# Single edits to a nanobody against a Streptomyces ANTAR domain protein

Target, an ANTAR domain-containing protein from Streptomyces: MTSSAHDATPTTAESRLRDEVERLRTENRQLHRALASHAVVDQAIGVLTVLGQITPQDGFTVLREASQHTNTRLSAVAEQVLKHAQGAALPEVLRAELRAALARHTGPRSDSSP

Starting nanobody: EVQLVESGGGLVQPGGSLRLSCAASGRTSSIYGLGWFRQAPGKGRELVASISVRYGGTYYPDSVEGRFTISRDNAKRMVYLQMNSLRAEDTAVYYCAAAYSLDSDDDYDYWGQGTQVTVSS

Backbone model:
Amino acid sequence: MTSSAHDATPTTAESRLRDEVERLRTENRQLHRALASHAVVDQAIGVLTVLGQITPQDGFTVLREASQHTNTRLSAVAEQVLKHAQGAALPEVLRAELRAALARHTGPRSDSSP
Amino acid sequence: EVQLVESGGGLVQPGGSLRLSCAASGRTSSIYGLGWFRQAPGKGRELVASISVRYGGTYYPDSVEGRFTISRDNAKRMVYLQMNSLRAEDTAVYYCAAAYSLDSDDDYDYWGQGTQVTVSS
């Protein structure tokens, strides 16, 4: 009696390769998401440095605070800042939070004169 | 792949201070954000500090603002959390986390195993 059924059971090496491919696919997706968000965030930081006369470090913190306080993704806040720089109105909740966040990181102007 | 190992937890009295350390190893060059989370028994994890690797900008929730400070030493691949003026409600397991993006708190990709901080008389 001979077995004619051939059921392709993966070897340990094949199983490890399959797991590694899936791990790499997951990491690839994570990196692509990061790349999609970095450019728009960088541009929005540039806008905020001008609007608030603040550093890029503070600009990132302003975006992060606005994102956290409005439960909005950082990249989505950044897109709204860019649209605002081009003349679009900000949604009311976001406008209020961005104004508050900028005020928290913009120091009072010092008069000159030592 | 990134590995994170926390240390520095322990028992401390209310009003005391503690410094947590997190050693990062592996492929850390793509990490964009670093953070500290905590989880008290029966509660969800909550962010207590984050820092942008590129910009150095930090974020703290109101519950720890002014008491906790996140910092990093890039040369040593270390992340720190300085905790001052500790209170009983700060008792939790503290986790170091790393992300390719800080787009949301759900996007932290790597987690340490945690270190216990207990604030008690």

The site is mostly helical, running from target E27 through H38, D42, F60 and R64 to S75, with R73 in a loop. The binder meets it with all three CDR loops. Numbering is sequential along each chain, not by an antibody scheme. All structures and outcomes here are computed predictions, with no measured affinities behind them.

## Y to D at position 32

In CDR1, binder Y32 rests against target H38 and F60. The edit outperforms the start in silico and is carried forward. D32 touches only H38, which binder R54 now also reaches. A small acid may suit the histidine and help position that arginine.

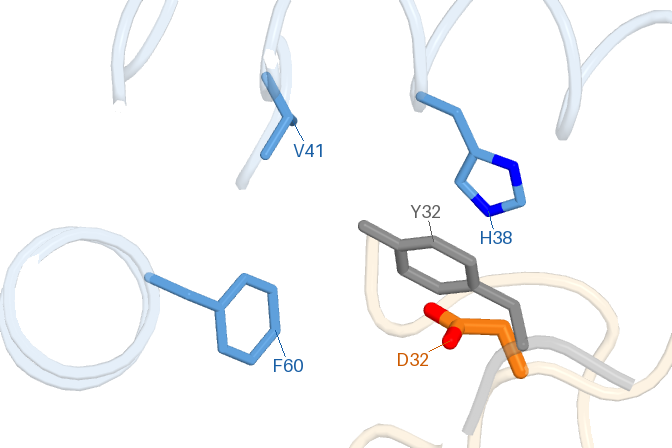
Y to D at position 32 near target H38 and F60, with the old side chain gray, the new one orange and target residues blue. The close-ups each come from a single predicted structure, whose polar contacts are dashed; the description keeps to bonds found in a majority of the models.

## S to M at position 52

Binder S52, in CDR2, lies against target F60. Methionine is predicted to be harmful. It still meets F60, but binder L102 loses its contacts with target R64, suggesting that the longer side chain crowds the interface.

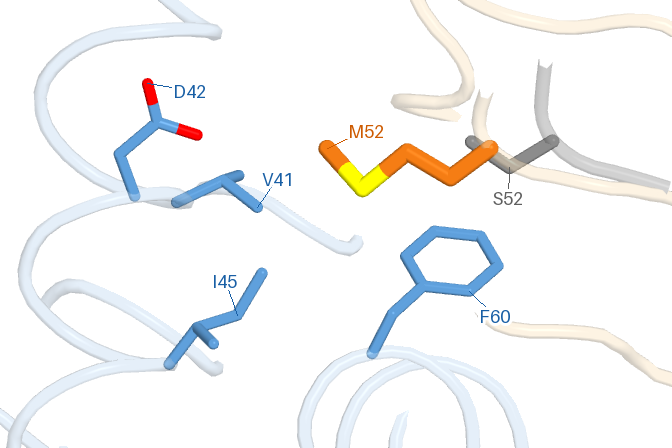
S to M at position 52, with target I45 and F60.

## Y to D at position 100

In CDR3, binder Y100 hydrogen-bonds to target E27, lies along E27, Q30 and L31, and bonds through its backbone to H38. This variant is far inferior by the score. D100 makes no lasting target contact, probably because it is too short and is repelled by E27.

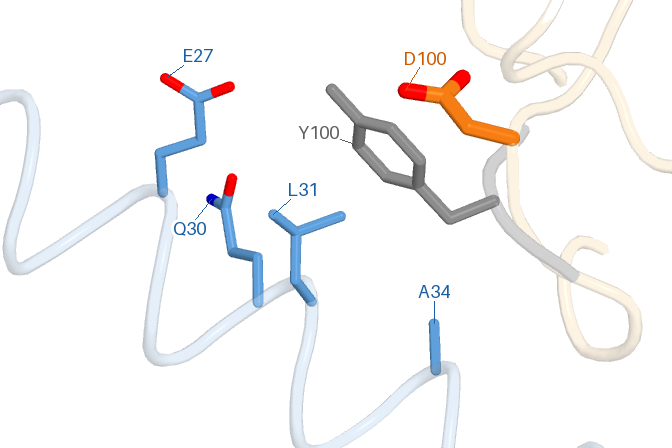
Y to D at position 100, with target E27, Q30 and L31.

## G to A at position 57

Binder G57, in CDR2, only grazes target Q57, F60 and T61. Alanine is expected to help and joins the running best. Its methyl group settles against F60, likely adding nonpolar contact with little bulk.

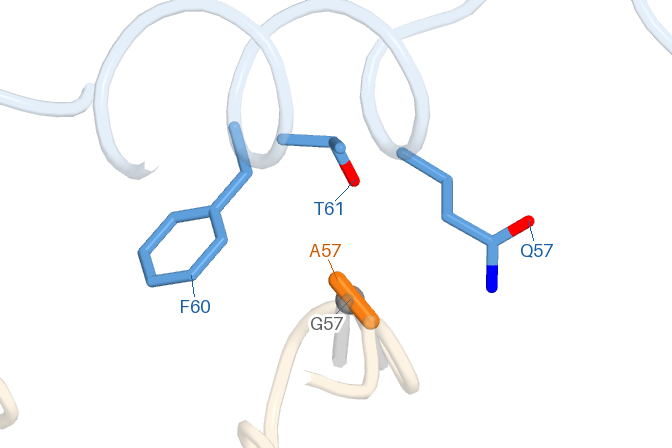
G to A at position 57, with target Q57, F60 and T61.

## D to S at position 103

Binder D103, in CDR3, forms a salt bridge with target R73 and hydrogen bonds with S75 and the backbone of L74 and S75. The variant underperforms badly in silico. Only a backbone-to-backbone bond with L74 survives, so the carboxylate appears to anchor this region.

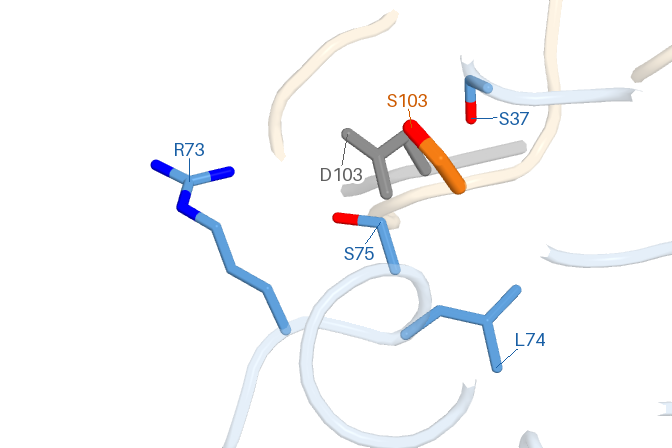
D to S at position 103, with target R73, L74 and S75.

## D to N at position 109

Binder D109, in CDR3, hydrogen-bonds to target Q30. The edit is predicted to be helpful and is kept. N109 retains that bond, and binder D103 gains one to target S37. Removing a negative charge from the region near target E27 may be the benefit.

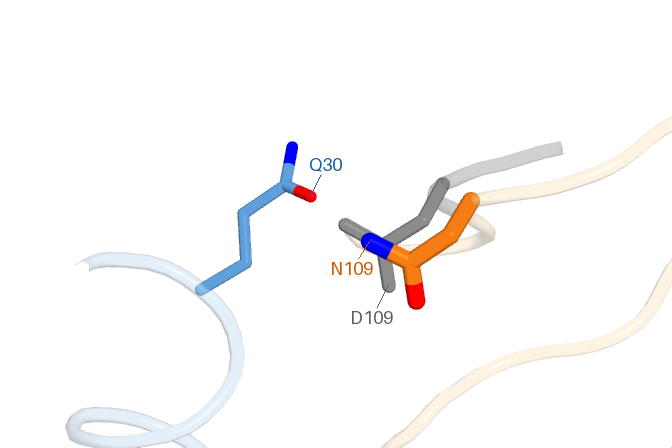
D to N at position 109, with target Q30.

## Y to V at position 55

In CDR2, binder Y55 hydrogen-bonds to target D42, covers I45, P56, Q57 and F60, and bonds through its backbone to Q57. Valine is expected to hurt greatly. It reaches only Q57 and F60, and the pose shifts, presumably because it cannot fill the ring's space.

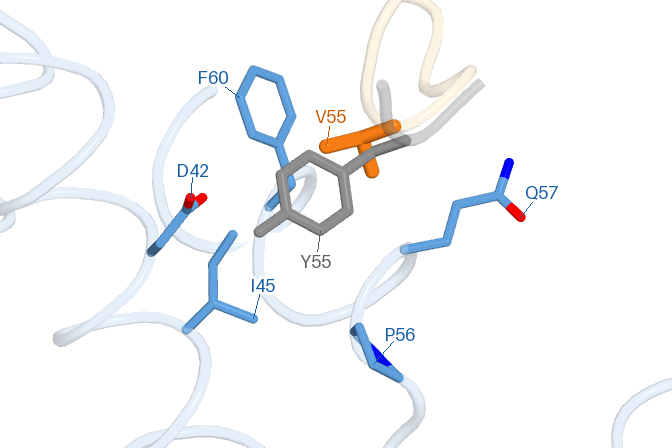
Y to V at position 55, with target D42, I45, P56 and F60.

## D to Y at position 103

Binder D103 holds target S37, R73, L74 and S75 through polar contacts. Against the running best, the variant is far inferior by the score. Tyrosine lies against target S37, H38, V41, F60 and L74, while both binder D103's and D107's salt bridges to R73 disappear. Broader packing apparently cannot replace the polar network.

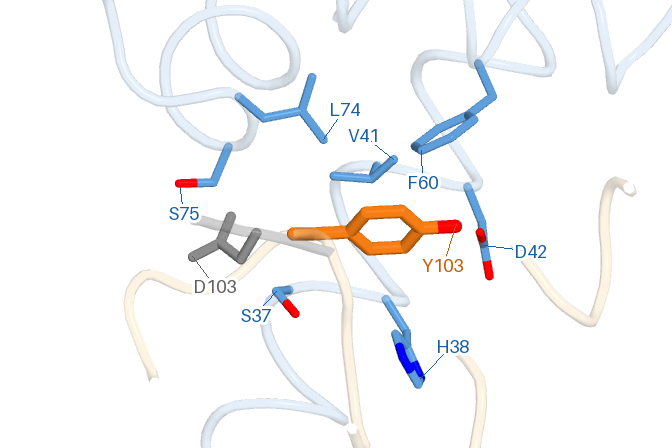
D to Y at position 103, with target S37, H38, F60 and L74.

## N to A at position 109

Binder N109 hydrogen-bonds to target Q30. Alanine is predicted to be harmless, with no gain, so asparagine stays. A109 hardly reaches Q30, which suggests that the bond is dispensable and that shedding the charge explains asparagine's advantage over aspartate.

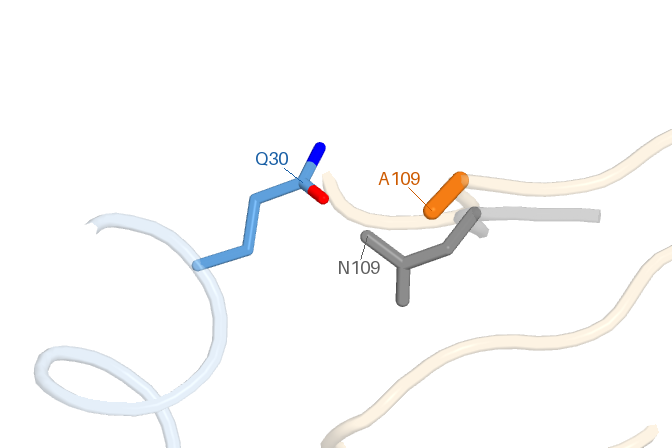
N to A at position 109, with target Q30.

## D to P at position 103

Binder D103 bonds to target S37 and the R73 to S75 stretch. Proline is predicted to be very harmful. It sits instead by target F60, with a backbone bond to R64. Lacking both a carboxylate and a backbone NH, it probably cannot hold the original arrangement.

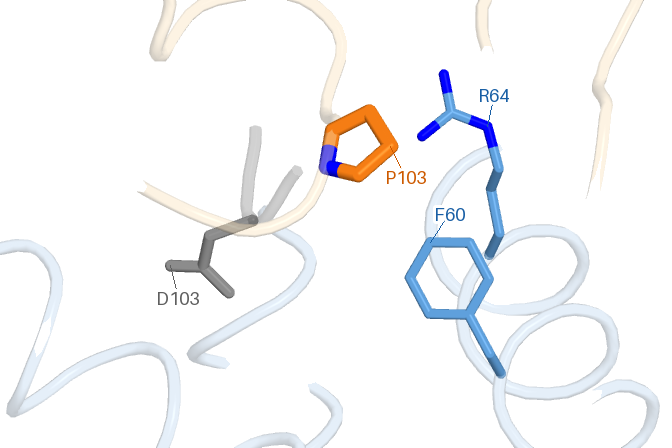
D to P at position 103, with target F60 and R64 and the old binder laid onto the new pose.

## L to R at position 102

Binder L102, in CDR3, contacts target F60. The variant underperforms by a wide margin in silico. R102 keeps that contact, bonds to target H38 and forms a salt bridge with D42, while binder R54 loses H38. The two arginines may compete for the same patch.

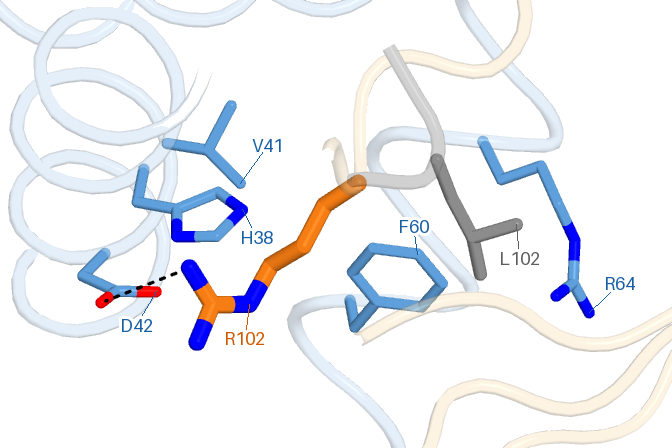
L to R at position 102, with target H38, D42 and F60.

## L to F at position 102

The same leucine, against target F60, becomes aromatic. This edit is expected to hurt. F102 still touches F60, and binder D103 loses its bond to target S37. Leucine may simply fit better, though the contacts reveal little.

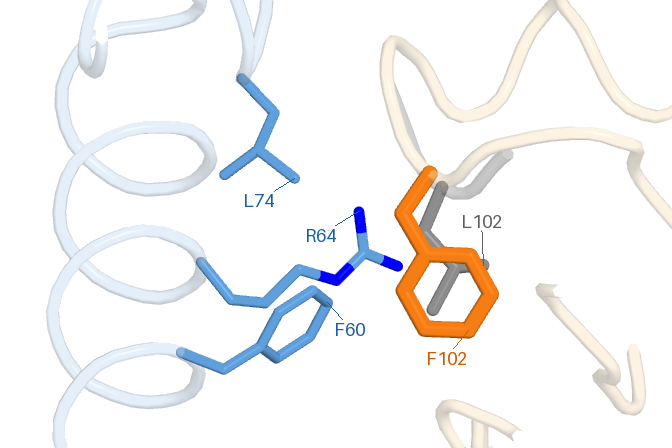
L to F at position 102, with target F60, R64 and L74.

## Y to N at position 108

Binder Y108, in CDR3, only brushes target R64. The variant is far inferior by the score, and its placement on the target is too uncertain to interpret. The tyrosine may support the loop's own shape, but target contacts do not explain the result.

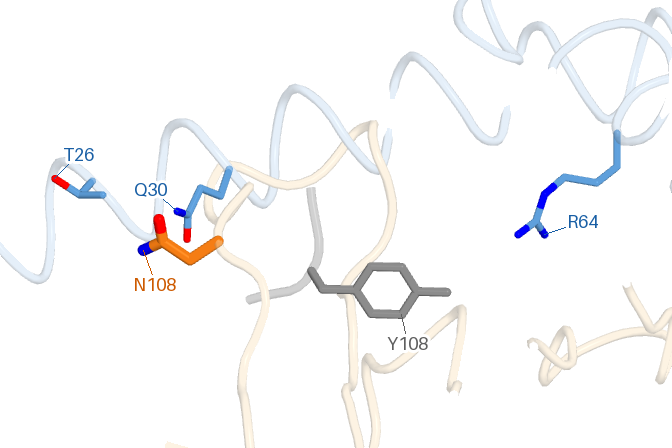
Y to N at position 108, with target T26, Q30 and R64 and the variant laid onto the earlier design's pose.

## D to H at position 32

Binder D32 sits against target H38. Histidine is predicted to be strongly harmful. It also touches H38, but binder R54 no longer does, and binder G56 and D103 lose bonds to target Q57 and S37. Losing the acid may unsettle neighbouring loops.

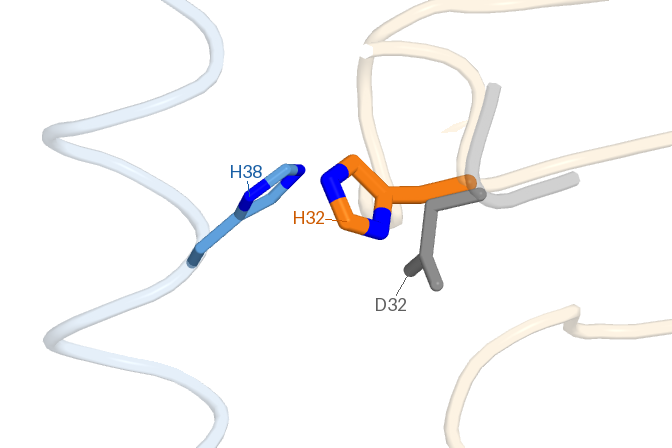
D to H at position 32, with target H38.

## D to H at position 105

Binder D105, in CDR3, hydrogen-bonds to target Q68. The variant is level with the running best by the score and is not kept. H105 retains Q68 and adds contact with target S67, while binder D107 loses its salt bridge to target R73. Gains and losses may cancel.

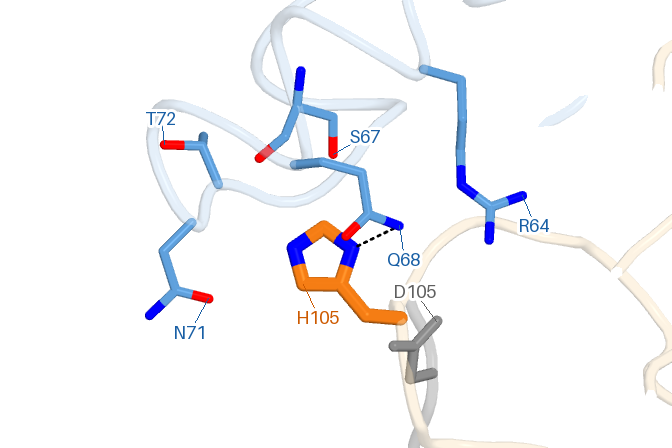
D to H at position 105, with target S67 and Q68.

## Y to R at position 100

Binder Y100 bonds to target E27 and H38 and lies along Q30 and L31. Arginine underperforms in silico. It keeps L31 and the backbone bond to H38 and hydrogen-bonds to Q30, but forms no salt bridge with E27. A long side chain seems to replace the ring only partly.

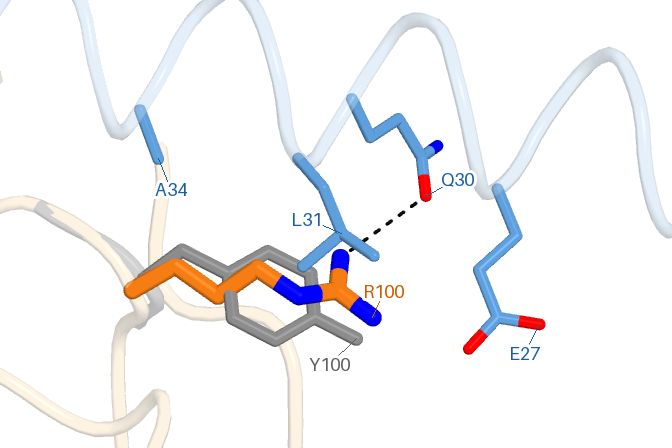
Y to R at position 100, with target E27, Q30 and L31.

## D to L at position 32

Binder D32, beside target H38, becomes nonpolar. The edit is expected to hurt severely. Leucine touches H38, but binder R54 loses that contact and binder Y55 and G56 lose contacts with target Q57. Of the residues tried here, only aspartate accompanies R54 packing on H38, hinting at an organizing role for its charge.

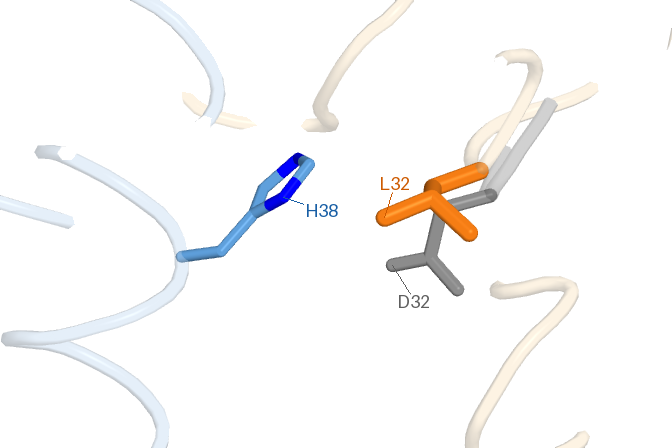
D to L at position 32, with target H38.

## S to F at position 101

Binder S101, in CDR3, touches target A34. The variant is inferior by the score. Phenylalanine spreads across target A34, S37, H38, V41 and L74, while binder Y55 loses its packing with target Q57. The added bulk may disturb the fit despite the wider contact.

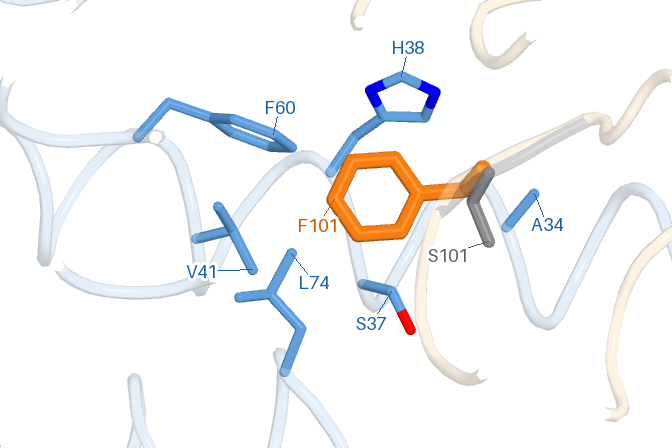
S to F at position 101, with target A34, S37, H38 and L74.

## Y to F at position 55

Binder Y55 bonds to target D42 and Q57 and covers I45, P56, Q57 and F60. The edit is predicted to be harmless but no improvement, so tyrosine stays. F55 loses both bonds yet keeps the packing. Taken with the valine variant, this suggests that the ring matters more than the hydroxyl.

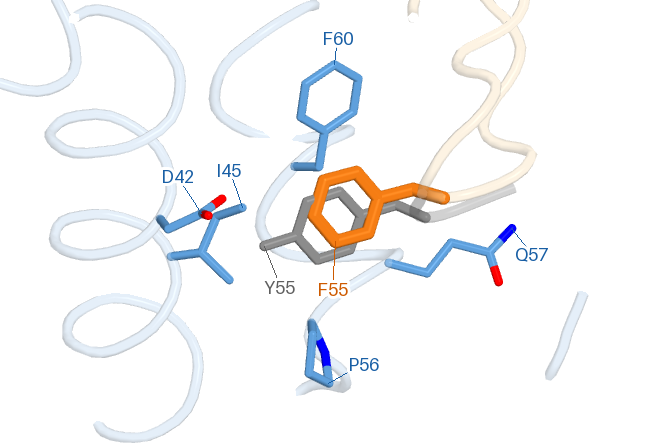
Y to F at position 55, with target D42, I45, P56 and F60.

## The resulting design

The overall best carries Y to D at position 32, G to A at position 57 and D to N at position 109. It is far superior to the start by the score, with a confidently predicted interface.

Final sequence: EVQLVESGGGLVQPGGSLRLSCAASGRTSSIDGLGWFRQAPGKGRELVASISVRYGATYYPDSVEGRFTISRDNAKRMVYLQMNSLRAEDTAVYYCAAAYSLDSDDDYNYWGQGTQVTVSS

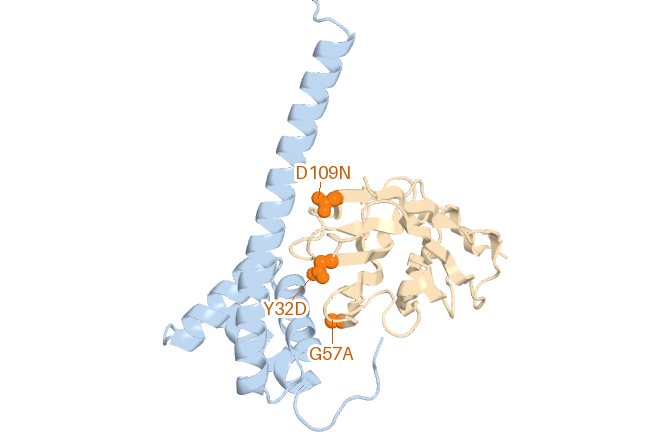
The final complex, with the target pale blue, the binder pale orange and side chains that differ from the start as orange spheres.

## What the target wants from a binder

The predictions favor three anchors: aspartate at binder position 103 for target R73 to S75, an aromatic ring at 55 over target I45, P56 and F60, and tyrosine at 100 along target E27 to L31. Around target F60, they favor modest side chains, with serine at binder 52, alanine at 57 and leucine at 102. They also prefer aspartate at binder 32 beside target H38, an uncharged residue at 109 near target Q30, and retaining Y108 despite its slight target contact. Binder position 105 tolerates histidine.

The predictions disfavor replacing the anchors with other kinds of side chain, adding bulk at binder 52, 101 or 102, and placing an acid at 100. More contacts alone do not make a variant better by the score.